Nanobody variants against a phage XkdN-like protein

Target, phage XkdN-like protein: MGKLQEFLLQNEIQTEVTVEVNIKPFPVPFVLRSITEAENKEIRKSCQKAKWNKRTHQKEVETDSDLYSNRLLIACCVDPNFKNAELQEKFSVVSAEDLIDKLLNPGQYTELLQKVQDLNGFDLDMNDLVEEAKN

Starting nanobody, numbered sequentially along the chain: QVQLVESGGGLVQAGGSLRLSCAASGFIIGLYASAWFRRAPGKEREFVAAISWRGGTTFYTDSVKGRFTISRDHAKNTVSLQMNSLRPEDTAVYYCATNHPLMRESYWGQGTRVTVSA

Folding the sequences together gives this model.
């Protein structure tokens, strides 16, 4: 039996990691969490739309990049909770997405998502592009 | 609509310089790893340069090291390739590409032609 398998069998495993991120001009940090592969699959799936390709006569699946980014941030942000009804009411919005738009400028939004990606991934995706280029 | 559009190609003499630009629309380029590829006439598309989504790590194919510089401009939502000391063998169609590490989607531009004359 492998050493990692023994470890996993014998121990409680905390898979979630959190990080505090200071974003000016907020006086207290945001708190972000990591997600599981299962959670990311659900987010990706929720952002996919089928489209008809007139040239191939086939359905194609397209991922809505802006929607994915919003849903990833909403899922990973523990503090604030963008889904909180009292917070949404304070800012006169009716959705988590609208609250994000109200609270964050483009630079802050991008910085938070980059930190989410740091928690959940490596910056090593060049191999996928190299393989796609061969096609 | 998600789009990558390359610009800045053209005809230049050997030893000259060009700056290619790739404008992203419909997504935030700073969340993606970005790369330039090129296809010379009669050849397969080859890797030229890449930059991580964090912007801190760059990679170059050996034949362009020291001559080409990849960079990103988050405010303009662009990735650029500064090409110096150009050689005739750099003649190719140059393609911009991106990949999102979590969404696992790749986007490709249509290419911009670079011709380097002797």
């Amino acid at each position: 039996m492998g050493k990692l398998q023994e470890f996993l069998l014998q121990n409680e495993i905390q898979t979630e990691v959190t990080v505090e991120v200071n974003i000016k001009p907020f006086p207290v940090p945001f708190v972000l969490r990591s997600i599981t592969e299962a959670e990311n699959k659900e987010i990706r799936k929720s952002c996919q739309k089928a489209k008809w390709n007139k040239r191939t006569h086939q359905k194609e699946v397209e991922t809505d990049s802006d929607l994915y980014s919003n849903r990833l941030l909403i899922a990973c942000c523990v503090d604030p909770n963008f889904k909180n009804a009292e917070l949404q009411e304070k800012f006169s919005v009716v959705s988590a997405e609208d609250l994000i738009d109200k609270l964050l400028n483009p630079g802050q939004y991008t910085e938070l998502l980059q930190k989410v990606q740091d928690l959940n991934g490596f910056d090593l995706d060049m191999n996928d592009l190299v393989e796609e280029a061969k096609n | 609509q998600v789009q990558l559009v390359e610009s800045g190609g053209g005809l230049v003499q050997a030893g000259g310089s060009l700056r290619l630009s790739c404008a992203a629309s419909g997504f935030i380029i700073g969340l993606y790893a970005s790369a330039w590829f090129r296809r010379a006439p009669g050849k397969e598309r080859e890797f030229v340069a890449a930059i991580s989504w964090r912007g801190g790590t760059t990679f170059y194919t050996d034949s362009v090291k020291g001559r080409f510089t990849i960079s990103r401009d988050h405010a303009k939502n662009t990735v650029s390739l500064q090409m110096n000391s150009l050689r005739p063998e750099d003649t190719a169609v140059y393609y911009c590409a991106t990949n999102h590490p979590l969404m696992r989607e790749s986007y490709w531009g249509q290419g911009t032609r670079v011709t380097v004359s002797a």

All structures and effects on binding were computed predictions, and none was measured.

The first variant was Ser52→Met + Arg54→Asn, in the binder's CDR2. Ser52 had hydrogen-bonded to target Asp123, and Arg54 had formed a salt bridge with target Asp118. The predicted result was an improvement, and this became the parent sequence. Met52 lay against target Asp123 and Leu124, and binder Ala33 and Asn99 also reached Leu124. Better burial of that loop leucine may have outweighed the lost salt bridge, though neither substitution was tested alone.

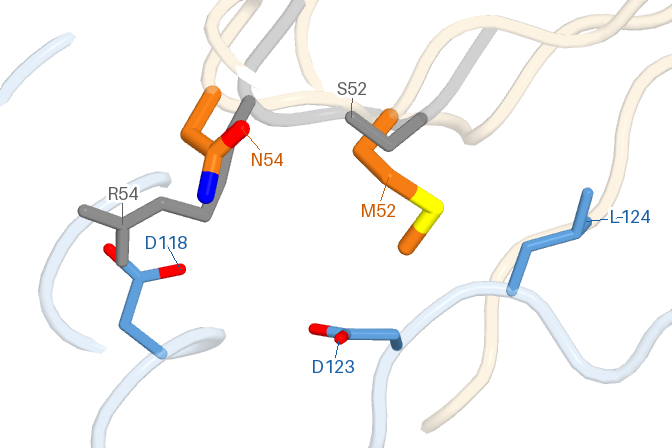
Ser52→Met + Arg54→Asn, with old side chains in gray, new ones in orange, and target Asp118, Asp123 and Leu124 in blue. Throughout, dashed lines are the polar contacts of just the one model drawn; the text follows the consensus of the predictions, so the two can differ.

Gly26→Glu + Ala33→Tyr changed CDR1, where the Gly26 backbone had hydrogen-bonded to target Ser65 and Ala33 had touched target Leu124. Next to the parent sequence, the variant was predicted to bind worse. Glu26 lost the hydrogen bond. Tyr33 kept the leucine contact while binder Asn99 lost it, suggesting that the ring crowded its neighbors.

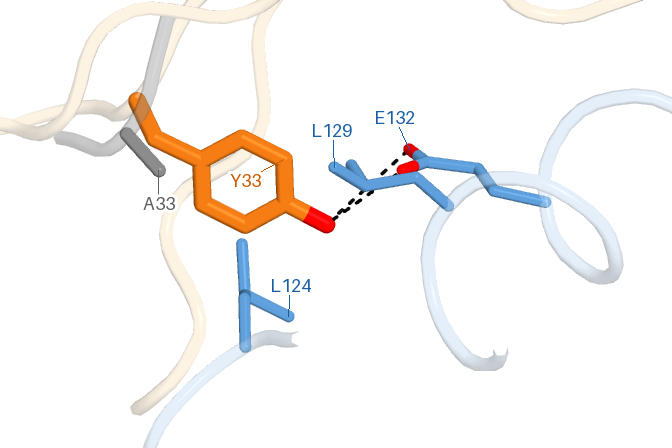
Ala33→Tyr near target Leu124, Leu129 and Glu132.

In Ala35→Glu + Met103→Trp, the alanine had grazed target Leu129, and the CDR3 methionine had rested on target Thr63, Ser65 and Tyr68. The pair greatly hurt computed binding. Trp103 additionally reached target Arg44 and Cys47, but Glu35 sat near target Glu132, and binder Phe37 lost target Leu129 and Val130. Repulsion between the glutamates may have disturbed packing on this helix.

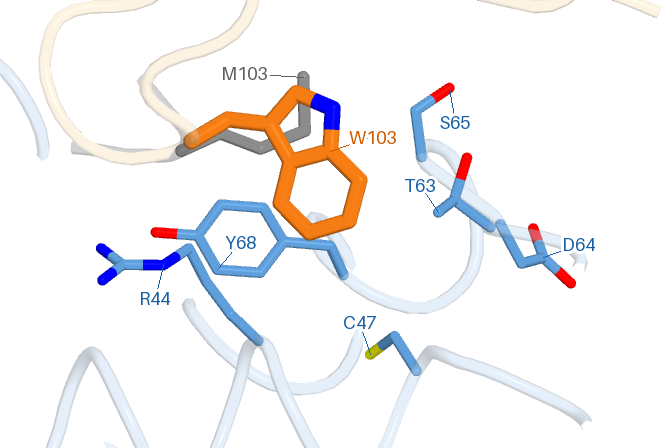
Met103→Trp among target Arg44, Cys47, Thr63, Ser65 and Tyr68.

Phe27→Arg + Tyr32→Met replaced two CDR1 aromatics that had only brushed target Ser65. In the model, it performed far worse than the parent sequence. Arg27 skimmed target Pro106 and Thr110, Met32 had no stable partner, and binder Ile28 lost target Tyr109. The rings may have been supporting the loop's shape.

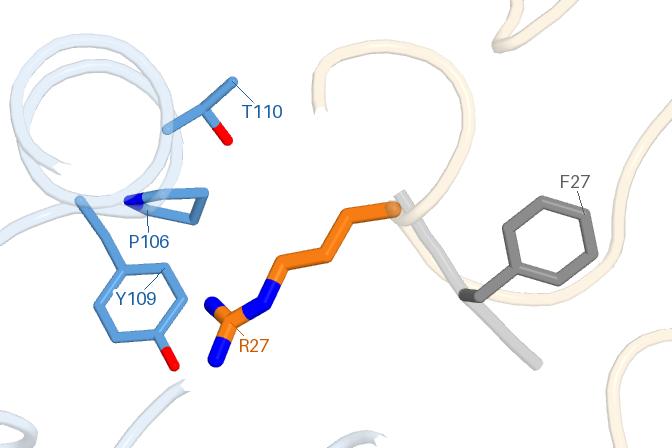
Phe27→Arg near target Pro106, Tyr109 and Thr110, with the old binder overlaid on the new pose.

Tyr32→His + Leu102→His changed the same tyrosine and a CDR3 leucine that had nestled against target Leu72, Gln117 and Asn120. Versus the parent sequence, predicted binding was far worse. His102 kept those partners and a backbone hydrogen bond to target Asn40, and added target Tyr68, while His32 made no lasting contact. The contacts did not explain so large a drop.

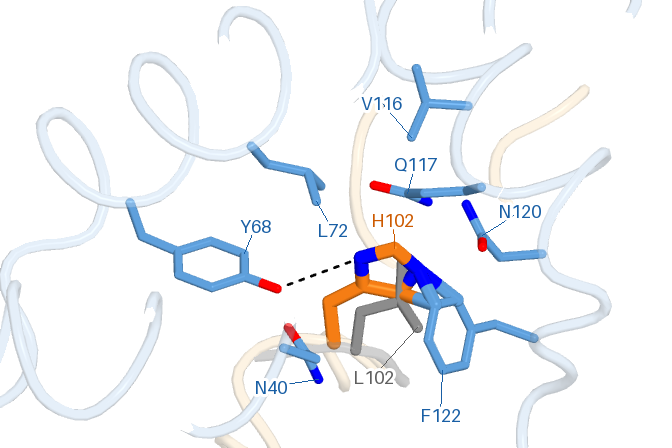
Leu102→His among target Asn40, Tyr68, Leu72, Gln117 and Asn120.

Pro101→Gly + Met103→Leu altered CDR3, where the proline had lightly touched target Phe122 and the methionine had covered target Thr63, Ser65 and Tyr68. The computed outcome was a large setback. Leu103 kept that patch and added target Arg44, and the Gly101 backbone bonded to target Asp125, but binder Phe47 lost target Met126. Glycine may have loosened a loop that proline had stiffened.

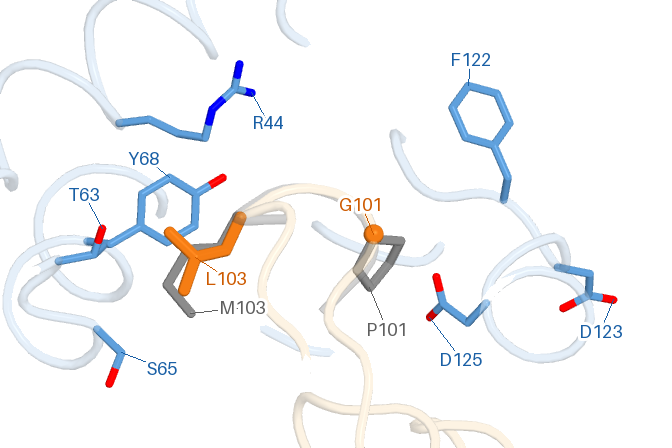
Pro101→Gly + Met103→Leu with target Arg44, Thr63, Tyr68, Phe122 and Asp125.

His100→Tyr + Leu102→Val removed a histidine that had hydrogen-bonded to target Gln117 and shortened the leucine beside target Leu72, Gln117 and Asn120. Modelled binding suffered badly. The binder could not be placed reliably, so new contacts were unknown. This stretch of CDR3 may have needed a close match in shape.

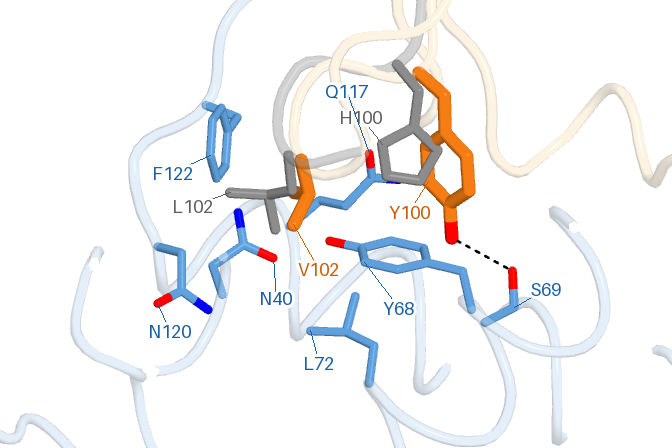
His100→Tyr + Leu102→Val with target Asn40, Leu72, Gln117 and Asn120.

In Tyr32→Asp + Ala50→Arg, the tyrosine had been just within reach of target Ser65, and the CDR2 alanine had touched target Met126. The variant was predicted to perform far worse than the parent sequence. No dependable binding geometry emerged. A long, charged side chain facing a hydrophobic surface was one plausible cause, and loss of the ring another.

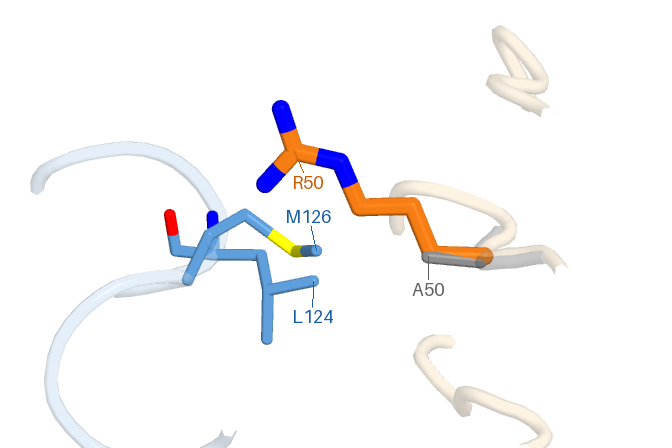
Ala50→Arg near target Leu124 and Met126, with the variant overlaid on the earlier design's pose.

Gly26→His + Gly30→Val replaced CDR1 glycines whose backbones had hydrogen-bonded to target Ser65 and Gln114, respectively. Versus the parent sequence, it was expected to bind worse. Val30 kept its bond and binder His74 reached target Thr110, but His26 lost its bond, as Glu26 had. Position 26 may have favored a backbone shape easiest for glycine.

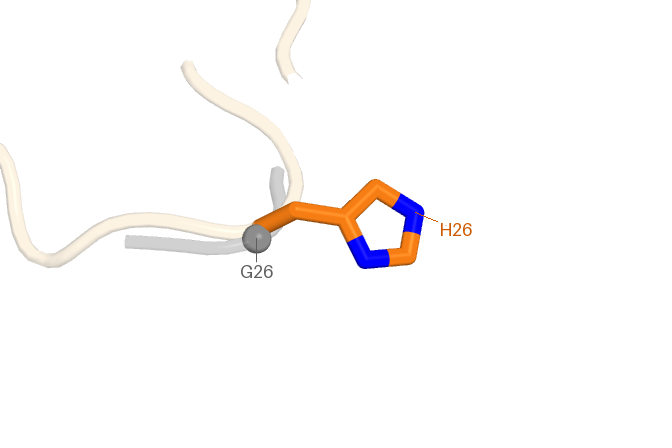
Gly26→His, with no target residue near enough to draw.

Trp53→His + Asn99→Phe spanned CDR2 and CDR3. Trp53 had lain against target Gln114, Gln117 and Phe122, with hydrogen bonds to target Gln114 and Asp118, while Asn99 had touched target Leu124 and Leu129. The prediction was a large improvement, and this variant became the parent sequence. His53 kept both hydrogen bonds and gave up Gln117, and Phe99 rested on target Leu124 and Glu132. Binder Tyr32 and Arg45 gained hydrogen bonds to target Ser65 and the target Asn135 backbone, respectively, and binder Phe37 moved from target Leu129 and Val130 to Glu132. A smaller ring at 53 and a larger, nonpolar one at 99 may together have seated the binder better.

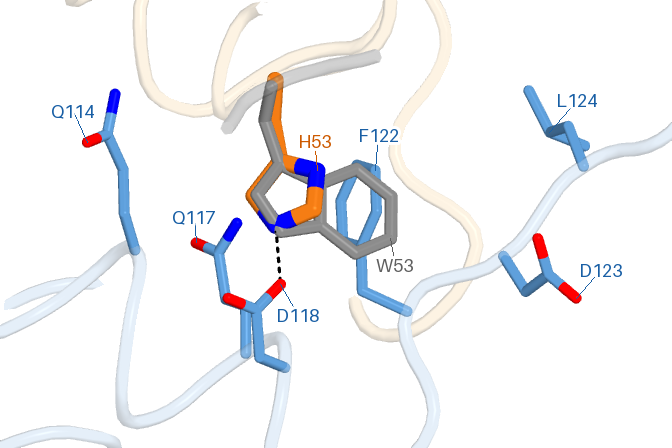
Trp53→His among target Gln114, Gln117, Asp118 and Phe122.

Leu31→Ile + His53→Trp changed a CDR1 leucine that had touched target Thr110 and Leu113, and the histidine beside target Gln114, Asp118 and Phe122. Next to the new parent sequence, it was predicted to bind far worse. Ile31 lost Thr110. Trp53 regained target Gln117, but binder Met52 lost Phe122 and binder Asn54 lost a hydrogen bond to Asp118. The bulkier ring may have displaced its neighbors, and isoleucine's branching may have fitted the helix less well.

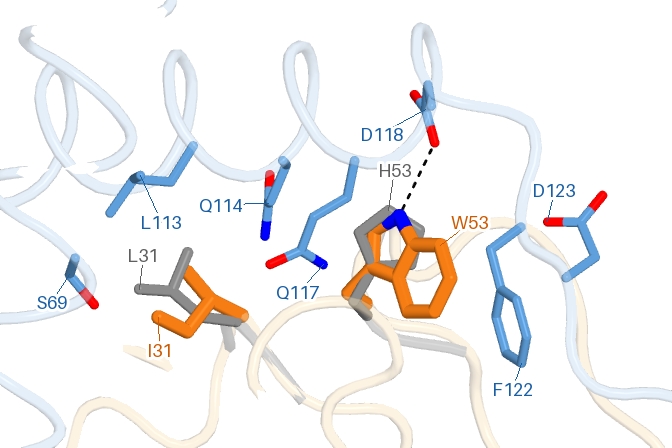
Leu31→Ile + His53→Trp with target Leu113, Gln114, Gln117, Asp118 and Phe122.

His53→Trp + Pro101→Tyr paired the same reversion with replacement of a proline that now sat on target Phe122 and Leu124. This hurt computed binding. Tyr101 kept both partners, but Trp53 and binder Met52 lost Phe122, and binder Tyr32 lost its bond to target Ser65. Crowding in CDR2 was again a possible cause.

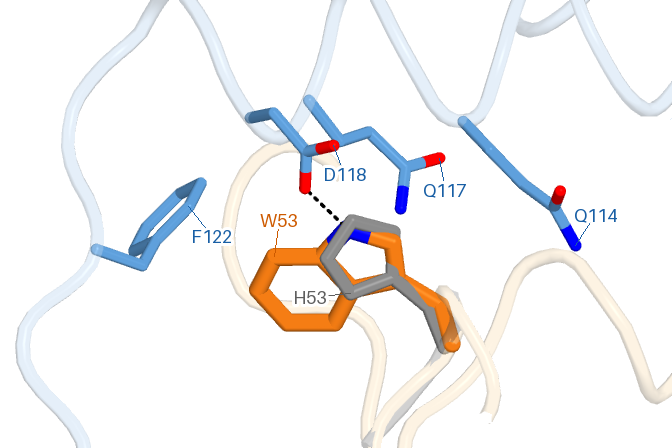
His53→Trp beside target Gln114, Gln117, Asp118 and Phe122.

In Met103→Gln + Arg104→Phe, the methionine had covered target Thr63, Ser65 and Tyr68, and the arginine had formed a salt bridge with target Glu37 while lying near the like-charged target Arg44. The modelled variant performed far worse than the parent sequence. Its placement was too uncertain to assign contacts. Losing the salt bridge and methionine's nonpolar packing probably outweighed any relief from repulsion.

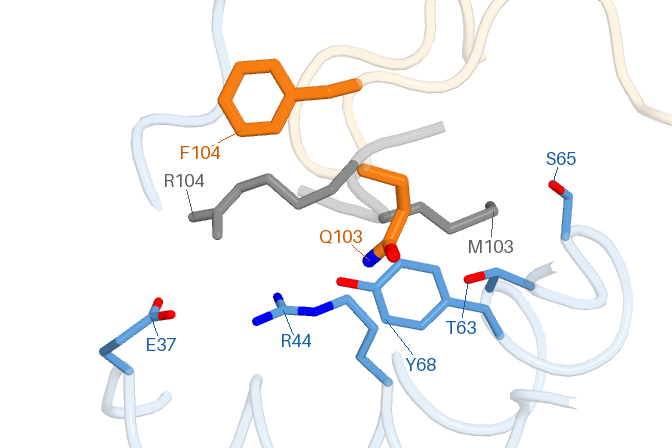
Met103→Gln + Arg104→Phe with target Glu37, Arg44, Thr63, Ser65 and Tyr68.

Pro101→Gly + Leu102→Ile changed the proline on target Phe122 and Leu124 and the leucine against target Gln117, Asn120 and Phe122. Versus the parent sequence, predicted binding was far worse. No trustworthy arrangement of the complex was found. Added flexibility and branching near the backbone may have distorted the CDR3 tip.

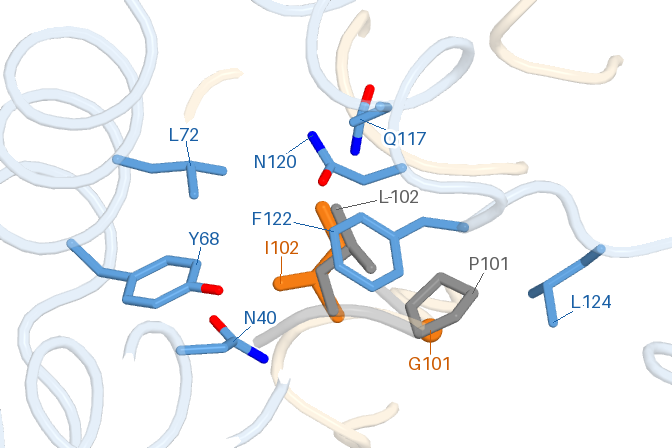
Pro101→Gly + Leu102→Ile with target Asn40, Gln117, Asn120, Phe122 and Leu124.

His53→Trp + Phe99→Ile replaced the histidine at target Gln114, Asp118 and Phe122 and the phenylalanine between target Leu124 and Glu132. The computed result was a large setback. Ile99 kept only Glu132, Trp53 and binder Met52 lost Phe122, and binder Tyr32 lost its bond to target Ser65. Isoleucine was perhaps too short to cover Leu124, though its effect could not be separated from tryptophan's.

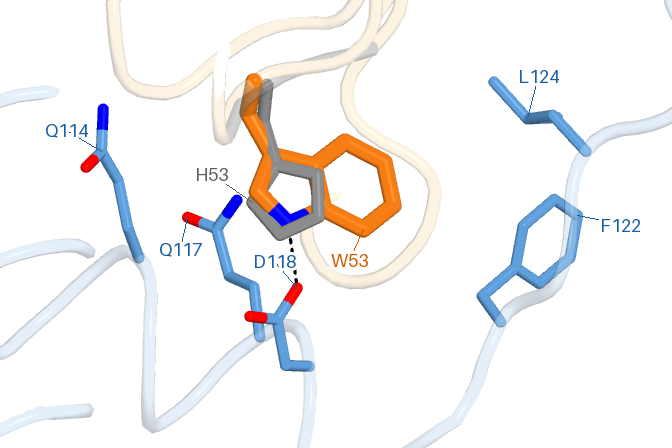
His53→Trp with target Gln114, Gln117, Asp118, Phe122 and Leu124.

The best design carried Ser52→Met + Trp53→His + Arg54→Asn + Asn99→Phe and was predicted to bind far better than the starting nanobody, with a confidently modelled interface.

Final sequence: QVQLVESGGGLVQAGGSLRLSCAASGFIIGLYASAWFRRAPGKEREFVAAIMHNGGTTFYTDSVKGRFTISRDHAKNTVSLQMNSLRPEDTAVYYCATFHPLMRESYWGQGTRVTVSA

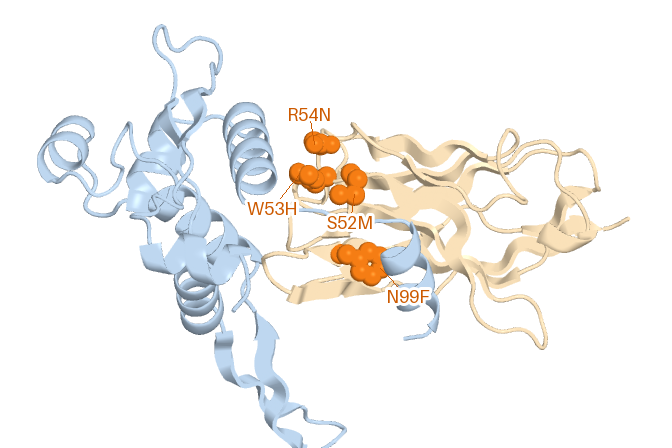
The final complex, with the target in pale blue, the binder in pale orange, and side chains that differ from the start as orange spheres.

Overall, the predictions favored nonpolar cover for the target's Phe122–Leu124 loop, supplied by binder Met52, Phe99 and Pro101, alongside compact polar residues, His53 and Asn54, that hydrogen-bonded to target Asp118. They favored keeping the rest of the CDR3 tip: His100 bonding to target Gln117, Leu102 fitting against target Gln117 and Asn120, flexible Met103 on target Tyr68, and positive Arg104 opposite target Glu37. In CDR1 they favored glycines at 26 and 30, aromatics at 27 and 32, and Leu31 against target Leu113.

Disfavored variants put charge at binder position 35 or 50, near the target's Met126–Glu132 helix, restored tryptophan at 53, or altered positions 100–104, even conservatively. Because substitutions always came in pairs, these preferences for single positions remained inferences.